The target is an Asp23/Gls24 family envelope stress response protein from Exiguobacterium. The site lies mainly on two helical stretches, with neighbouring loops and a short piece of strand.

Target sequence: MKGVESMSYNLNNADGVVNVSQQVIEVIAGVAVQETEGIAFTQDDSKLQEKQMVKLVKVEDEDGAITVSLSVHIKYGMSIIKTAGKVQERIAQDMENMLAFQPKAVNVRVIGLLKG

The binder is an antibody Fv, starting from: VH: QVQLVESGGGVVRPGRSLRLSCAASGFTLRSYKINWVRQAPGKGLEWVAYIGITGLRAYYRDSVKGRFTISRDDSKNTLYLQMNSLRTEDTAVYYCARTKKVRYEGYYLLFGMDVWGLGTTVTVSS VL: DIVMTQSPLSLSVTPGEPASISCRSSQSLRTLGGLSALDWYLQKPGHSPQLLIYLASNRASGVPDRFSGSGSGTEYTLKISRVEAEDVGVYYCMQDYPSPYTFGQGTKLEIK

Co-folded model of the target and the binder:
């Protein structure tokens, strides 16, 4: 129970440090997936619980170098690389614009296909 | 005084290349988000691309993606736009513009182009 | 791409009188923090664009307080409480969330 609020990361930039919670990064990832056509975390994201989000969005911190990793489903018939790339770009852009921080990497793991 | 100065514009035929430069003075380009914005003769403003705060990621409008490459040389405090496979519709004045660092509730946000250069003219014609 | 639509496209104002320019976006410009990613720029004749307003309602450094911005979601307004001769030029709204960033068509302001 305490892990979600106690998990936070120091984001270093040229102007100093911004401390952000895991939940902020999960929100950024959530918006990126929600607003990209043909991708979702689950078969029905309207039922997605916060405890599931913690397992679907991973953050790794190596001395201030942040890697964000997502597990997602992509709609059958869509380009996996193109769709995943849009989400990667959106997450990196949002972290930069809202946190003044550019992640080292954004990784997308496709764990299944959306059936429709 | 904080200043951006573009150079490298010229007249070229379609299919050729140009490299634009944007030299900064009065501040260090490192850690700033910097944009290229263009304006065709008699037309409005059009965003072209930006390079992110670390210089590792750049983002482009679709019509230039794959043809234009933005880069930054921190040792020269200069931003570049390599424009390949130029088309007549690329004819414009090209501005570089720095994104403001906005302090908000303990965060820095990157919104608003607060410093603009004077522009450099690119003409693509046969 | 987010389409930005300005109204009016041309405006002729007597000095000392107010002016109002509207900007509508095809999608909400509300950021993750509840801020609106909408800027206003002025391009005076023969000059580079200059920032007037960022994040819908914040005046840029050196911008007179007769300029104000408001709005949220998809509808935004720039107001000039008393137009002066130096305010002549073309006004652009721009969204910068997400990329590609897009400008409105511009509103040309002239003095009567």
């Amino acid at each position: 129970m305490k892990g979600v609020e106690s998990m936070s990361y120091n984001l270093n930039n040229a102007d100093g440090v911004v401390n952000v919670s895991q939940q902020v990064i999960e929100v950024i990832a959530g918006v990126a997936v929600q607003e990209t056509e043909g991708i979702a975390f689950t078969q029905d994201d309207s039922k997605l619980q916060e405890k599931q989000m913690v397992k679907l969005v991973k953050v790794e911190d190596e001395d201030g170098a942040i890697t964000v990793s997502l597990s997602v489903h992509i709609k059958y018939g869509m380009s996996i690389i193109k769709t995943a790339g849009k989400v990667q770009e959106r997450i990196a852009q949002d972290m930069e614009n809202m946190l003044a921080f550019q992640p080292k990497a954004v990784n997308v793991r496709v764990i299944g296909l959306l059936k429709g | 005084q904080v200043q951006l100065v573009e150079s490298g514009g010229g007249v070229v035929r379609p299919g050729r290349s140009l490299r634009l430069s944007c030299a900064a003075s009065g501040f260090t380009l490192r850690s700033y988000k910097i944009n290229w914005v263009r304006q065709a003769p008699g037309k409005g403003l059009e965003w072209v691309a930006y390079i992110g705060i670390t210089g590792l990621r750049a983002y482009y409008r679709d019509s230039v993606k794959g043809r234009f490459t933005i880069s930054r040389d921190d040792s020269k405090n200069t931003l570049y736009l390599q424009m390949n496979s130029l088309r007549t519709e690329d004819t414009a004045v090209y501005y570089c513009a720095r994104t403001k660092k906005v302090r908000y509730e303990g965060y820095y946000l990157l919104f608003g182009m607060d410093v603009w250069g004077l522009g450099t003219t690119v003409t693509v014609s046969s | 791409d987010i389409v930005m639509t300005q109204s009016p496209l041309s405006l002729s104002v007597t000095p000392g009188e107010p002016a109002s320019i509207s900007c509508r976006s095809s999608q909400s410009l509300r950021t993750l923090g509840g801020l609106s990613a909408l800027d206003w720029y002025l391009q005076k004749p023969g000059h580079s664009p200059q920032l007037l307003i960022y994040l819908a309602s914040n005046r840029a450094s050196g911008v007179p307080d007769r300029f104000s911005g408001s709005g949220s979601g998809t509808e935004y307004t720039l107001k000039i409480s008393r137009v002066e001769a130096e305010d002549v030029g073309v006004y652009y709204c721009m969204q910068d969330y997400p990329s590609p960033y897009t400008f409105g068509q511009g509103t040309k302001l002239e003095i009567k």

Binder residues carry H: for the heavy chain or L: for the light chain, and unprefixed residues belong to the target. Numbering runs sequentially along each chain. All structures and shifts in binding here are computed, not measured. Each step alters the working design, the best variant so far.

Step 1. H:Leu110 in CDR-H3 rests against Glu96, Asn97 and Ala100, and its backbone hydrogen-bonds to that of Asn97. What does H:L110E do?

Result: Predicted affinity falls sharply, and leucine stays. The variant has no reliably modelled binding position. A carboxylate here probably loses nonpolar contact and is repelled by Glu96.

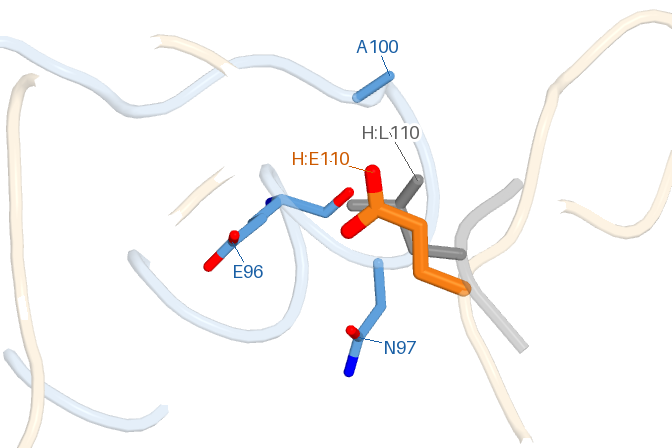
H:L110E, with the old side chain in gray, the new one in orange, and target residues Glu96, Asn97 and Ala100 in blue. The close-ups each come from a single predicted structure, whose polar contacts are dashed; the text counts only contacts that most of the models share.

Step 2. H:Gly52 in CDR-H2 only grazes Glu96 and Gln102. How does H:G52Y fare?

Result: The variant is a far poorer predicted binder and is dropped. Its placement on the target is uncertain. There may be no room for a ring, or the loop may need glycine's backbone freedom.

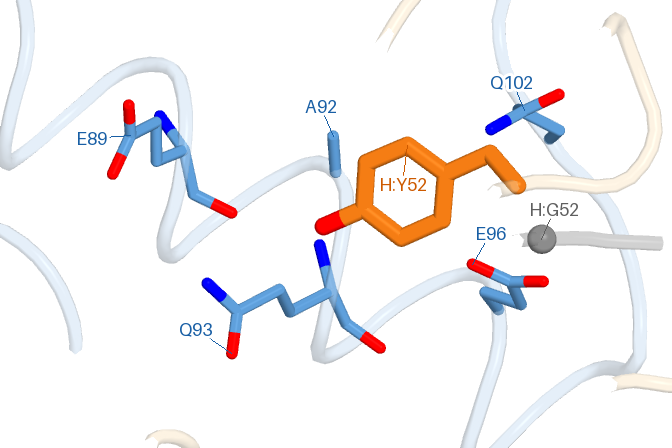
H:G52Y near Gln93, Glu96 and Gln102.

Step 3. At the same glycine, beside Glu96, what follows from H:G52K?

Result: Predicted binding is much weaker, with no dependable complex, so glycine remains. Lysine could in principle pair with Glu96, but crowding or backbone strain seems to outweigh any attraction.

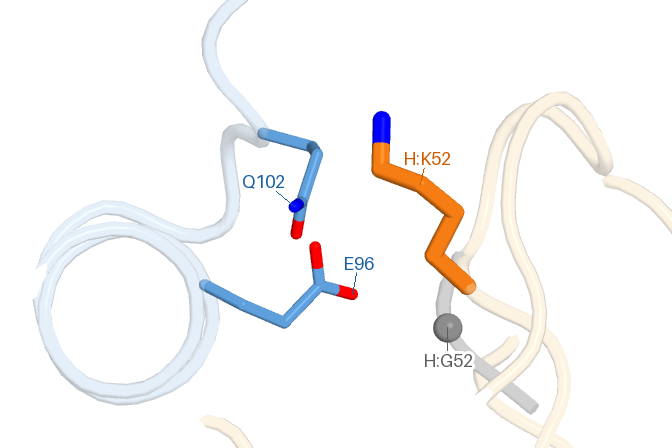
H:G52K with Glu96 and Gln102.

Step 4. H:Ile53 in CDR-H2 lies against Glu96 and Ala100 and makes a backbone hydrogen bond to Glu96. What is the effect of H:I53W?

Result: The modelled interface deteriorates, and isoleucine is retained. New contacts cannot be assigned with confidence, but the broad indole may fit poorly where a compact, branched side chain sits.

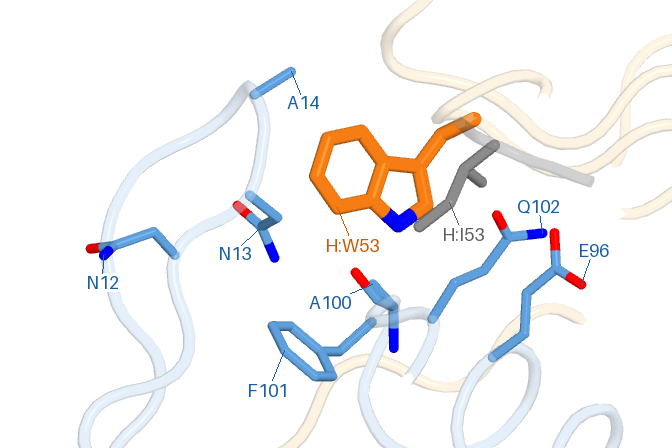
H:I53W among Ala14, Glu96, Ala100 and Phe101.

Step 5. H:Tyr59 in CDR-H2 leans on the helical residues Glu89 and Gln93. What happens with H:Y59T?

Result: Predicted affinity falls steeply, and the change is discarded. No trustworthy bound arrangement emerges. Threonine keeps a hydroxyl but is probably too short to cover the helix as the ring does.

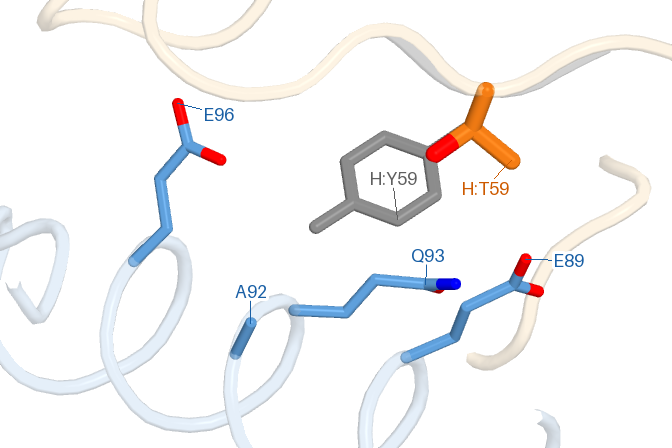
H:Y59T beside Glu89, Ala92 and Gln93.

Step 6. H:Leu110 still contacts Glu96, Asn97 and Ala100. How does H:L110N compare with the working design?

Result: It is a much poorer predicted binder, with no settled placement, and is set aside. Asparagine is neutral and close to leucine in size, so lost hydrophobic character would explain both replacements better than charge alone.

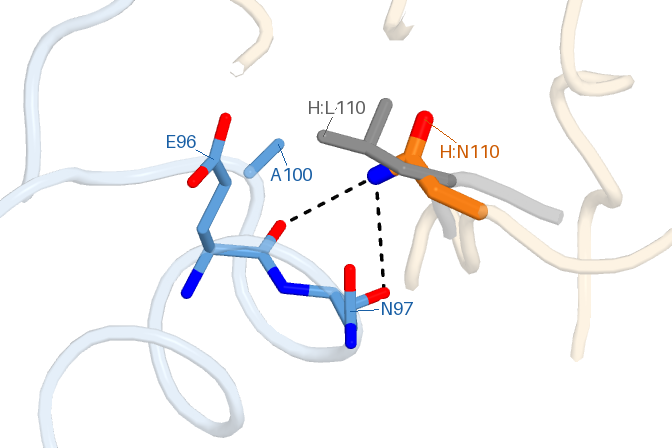
H:L110N with Glu96, Asn97 and Ala100.

Step 7. L:Leu32 in CDR-L1 meets a nonpolar patch of Ile28, Val31 and Met98. What comes of L:L32M?

Result: Predicted binding is about the same, and leucine stays. Methionine keeps Ile28 and Met98 while trading Val31 for Val27, suggesting that the patch accepts either hydrophobic shape.

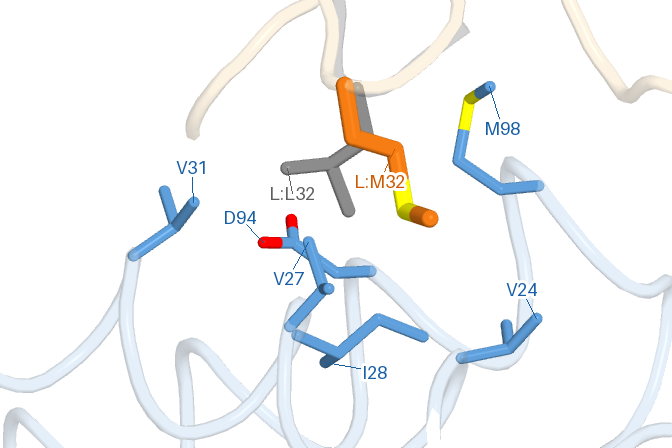
L:L32M near Val27, Ile28, Val31 and Met98.

Step 8. H:Gly55 in CDR-H2 makes only glancing contact with Gln102. What does H:G55Y do?

Result: Predicted affinity is essentially unchanged, so the change is not kept. Tyrosine lies along Gln102, Pro103 and Lys104, with a backbone hydrogen bond to Gln102, and H:Arg57 gains hydrogen bonds to all three. These added contacts do not explain the level outcome.

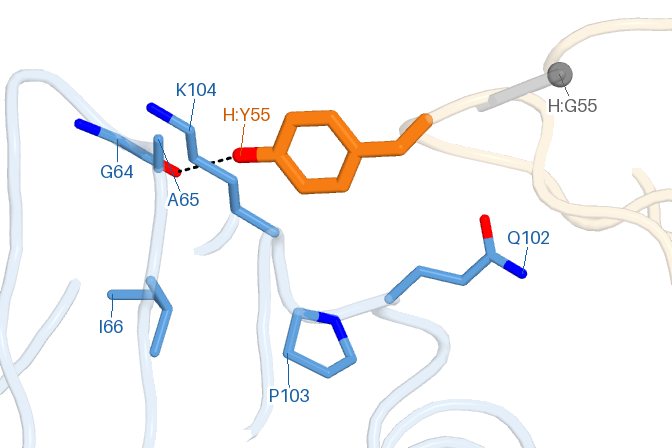
H:G55Y beside Gln102, Pro103 and Lys104.

Step 9. H:Lys33 in CDR-H1 hydrogen-bonds to Asn97. How does the design respond to H:K33R?

Result: Predicted binding is weaker, and lysine remains. The complex is too uncertain for its contacts to be read. Since the charge is preserved, arginine's longer reach and wider tip may be the difficulty near Asn97.

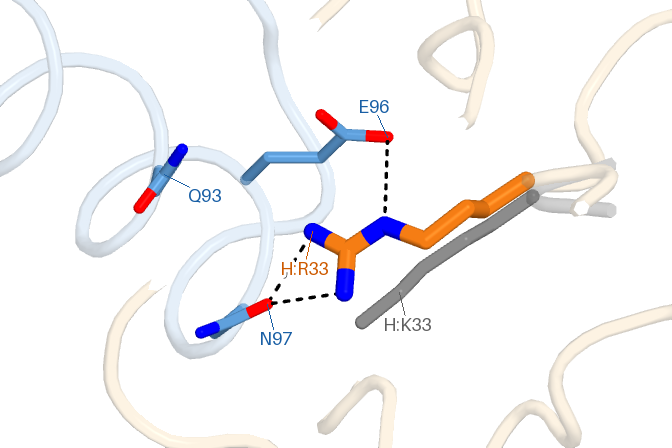
H:K33R with Gln93, Glu96 and Asn97.

Step 10. L:Pro98 in CDR-L3 sits against Arg90. What follows from L:P98R?

Result: Predicted affinity rises, and the change enters the working design. The new arginine is close to Arg90, a like-charge pairing that cannot itself explain the gain. Elsewhere, L:Tyr97 gains a hydrogen bond to Glu35, H:Thr54 a backbone hydrogen bond to Gln102, and H:Arg57 a bond to the Pro103 backbone. The benefit may come from a small resettling of the whole interface.

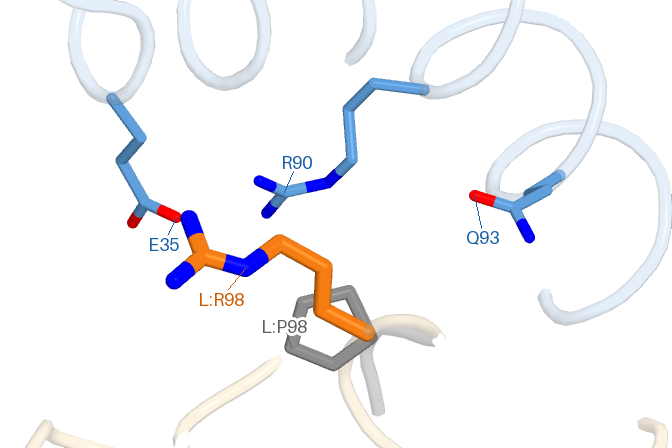
L:P98R near Glu35, Arg90 and Gln93.

Step 11. H:Tyr50 in CDR-H2 lightly brushes Gln93 and Glu96. What is the effect of H:Y50S?

Result: The modelled interface is about as good as before, and tyrosine is retained. Serine makes no consistent target contact, while H:Ile53 gains contact with Glu96 and H:Arg57 loses its bond to Pro103. This ring appears to contribute little.

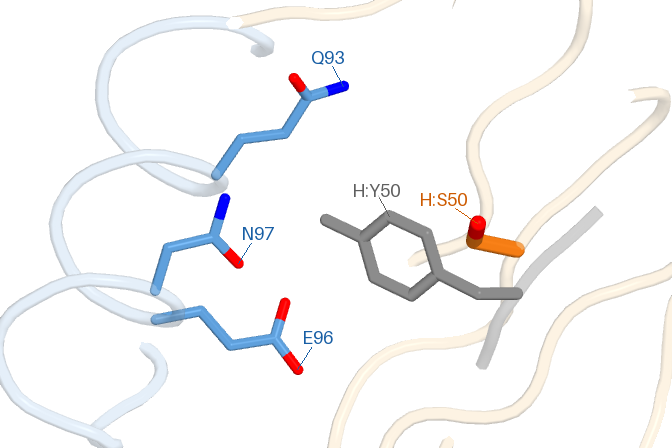
H:Y50S with Gln93, Glu96 and Asn97.

Step 12. With L:Arg98 in place, H:Gly52 still just reaches Glu96 and Gln102. How does H:G52R fare?

Result: Predicted binding is far weaker, no convincing complex forms in the model, and glycine stays. Tyrosine, lysine and arginine all behave alike, which points to limited space or a backbone shape that needs glycine.

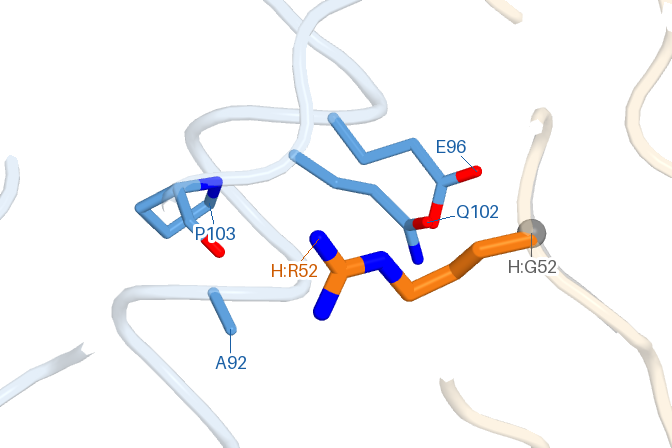
H:G52R among Ala92, Glu96, Gln102 and Pro103.

Step 13. H:Tyr108 in CDR-H3 presses against the loop residue Asp15. What happens with H:Y108S?

Result: The variant is a better predicted binder and becomes the working design. Serine only skims Asp15 and the stretch from Asn97 to Ala100, and H:Thr54 loses its backbone bond to Gln102. The contacts do not account for the gain, though a small polar residue may leave Asp15 less crowded and better hydrated.

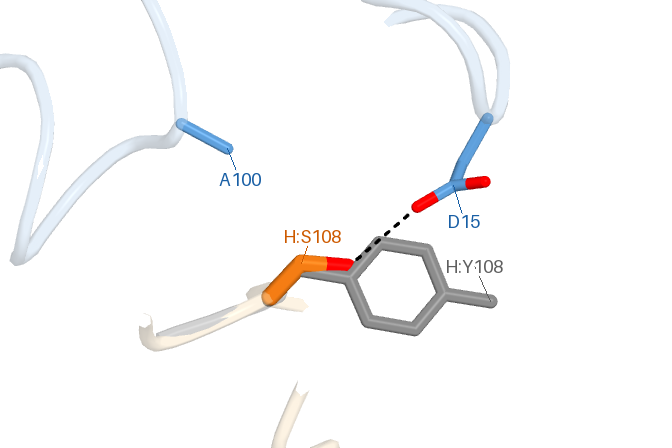
H:Y108S beside Asp15 and Ala100.

Step 14. L:Arg98 now forms a salt bridge with Glu35 while lying against the positively charged Arg90. What does L:R98D do?

Result: Predicted affinity falls a long way, so arginine is kept. The variant cannot be placed with confidence. Aspartate might have paired with Arg90, but it gives up the salt bridge and may repel Glu35, which seems the more important partner.

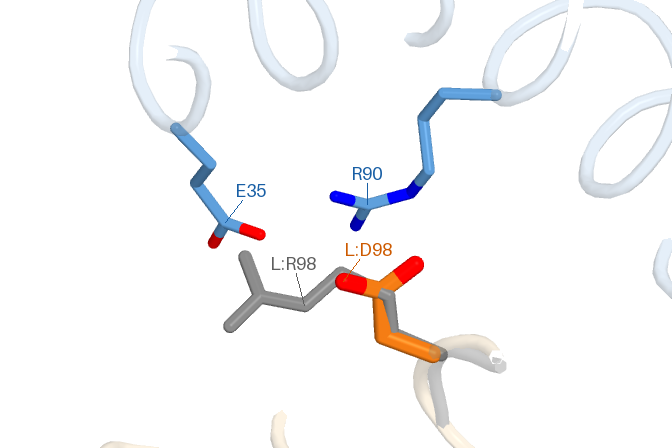
L:R98D with Glu35 and Arg90.

Step 15. L:Gly33 in CDR-L1 has no stable contact with the target. What comes of L:G33F?

Result: The modelled interface improves, and the change is carried forward. Phenylalanine settles against Met98, while H:Tyr59 loses contact with Glu89. The ring probably extends the largely nonpolar enclosure that L:Thr31, L:Leu32, H:Leu109 and H:Phe111 form around this methionine.

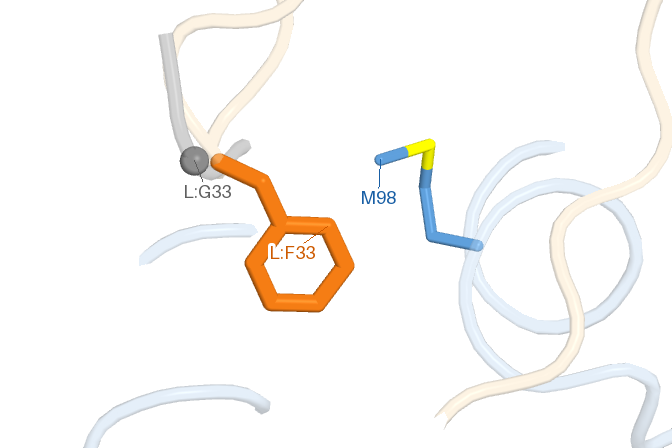
L:G33F next to Met98.

Step 16. H:Tyr107 in CDR-H3 covers Val18 and Leu99. How does H:Y107M compare?

Result: Predicted affinity holds roughly steady, and tyrosine stays. Methionine contacts Val18 but not Leu99, and H:Tyr59 regains Glu89. Nonpolar contact may matter more here than the ring or its hydroxyl.

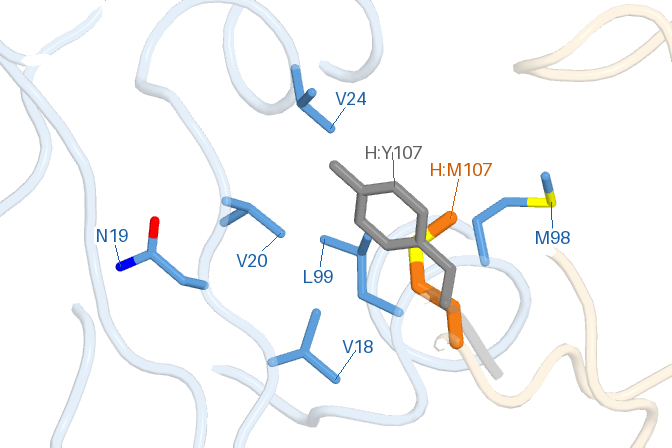
H:Y107M near Val18, Val20, Met98 and Leu99.

The best design overall combines H:Y108S/L:G33F/L:P98R. It is a far better predicted binder than the start, although confidence in its modelled interface is only moderate.

Its sequence is: VH: QVQLVESGGGVVRPGRSLRLSCAASGFTLRSYKINWVRQAPGKGLEWVAYIGITGLRAYYRDSVKGRFTISRDDSKNTLYLQMNSLRTEDTAVYYCARTKKVRYEGYSLLFGMDVWGLGTTVTVSS VL: DIVMTQSPLSLSVTPGEPASISCRSSQSLRTLFGLSALDWYLQKPGHSPQLLIYLASNRASGVPDRFSGSGSGTEYTLKISRVEAEDVGVYYCMQDYRSPYTFGQGTKLEIK

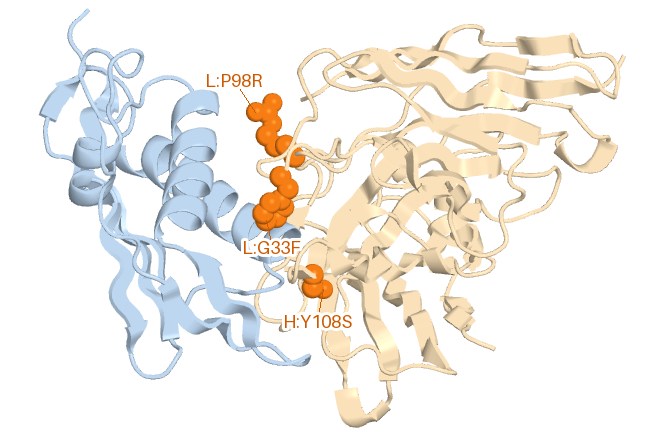
The final complex, with the target in pale blue, the binder in pale orange, and the side chains changed by H:Y108S/L:G33F/L:P98R as orange spheres.

The predictions favor a binder centred on Asn97 and Met98. Hydrophobic side chains at L:Leu32, L:Phe33, H:Leu109 and H:Phe111 surround the methionine, while H:Lys33, L:Tyr101 and the backbone of H:Leu110 hydrogen-bond to the asparagine. Nearby, they favor aliphatic side chains at H:Leu110 and H:Ile53, a ring at H:Tyr59 against Gln93, a long positive side chain at L:Arg98 reaching Glu35, and a small residue at H:Ser108 near Asp15, which pairs with H:Lys101.

Methionine at L:Leu32 or H:Tyr107, serine at H:Tyr50 and tyrosine at H:Gly55 make little predicted difference. The predictions disfavor large side chains at H:Gly52, polar replacements for H:Leu110, aspartate at L:Arg98, threonine at H:Tyr59, and the extra bulk of tryptophan at H:Ile53 or arginine at H:Lys33.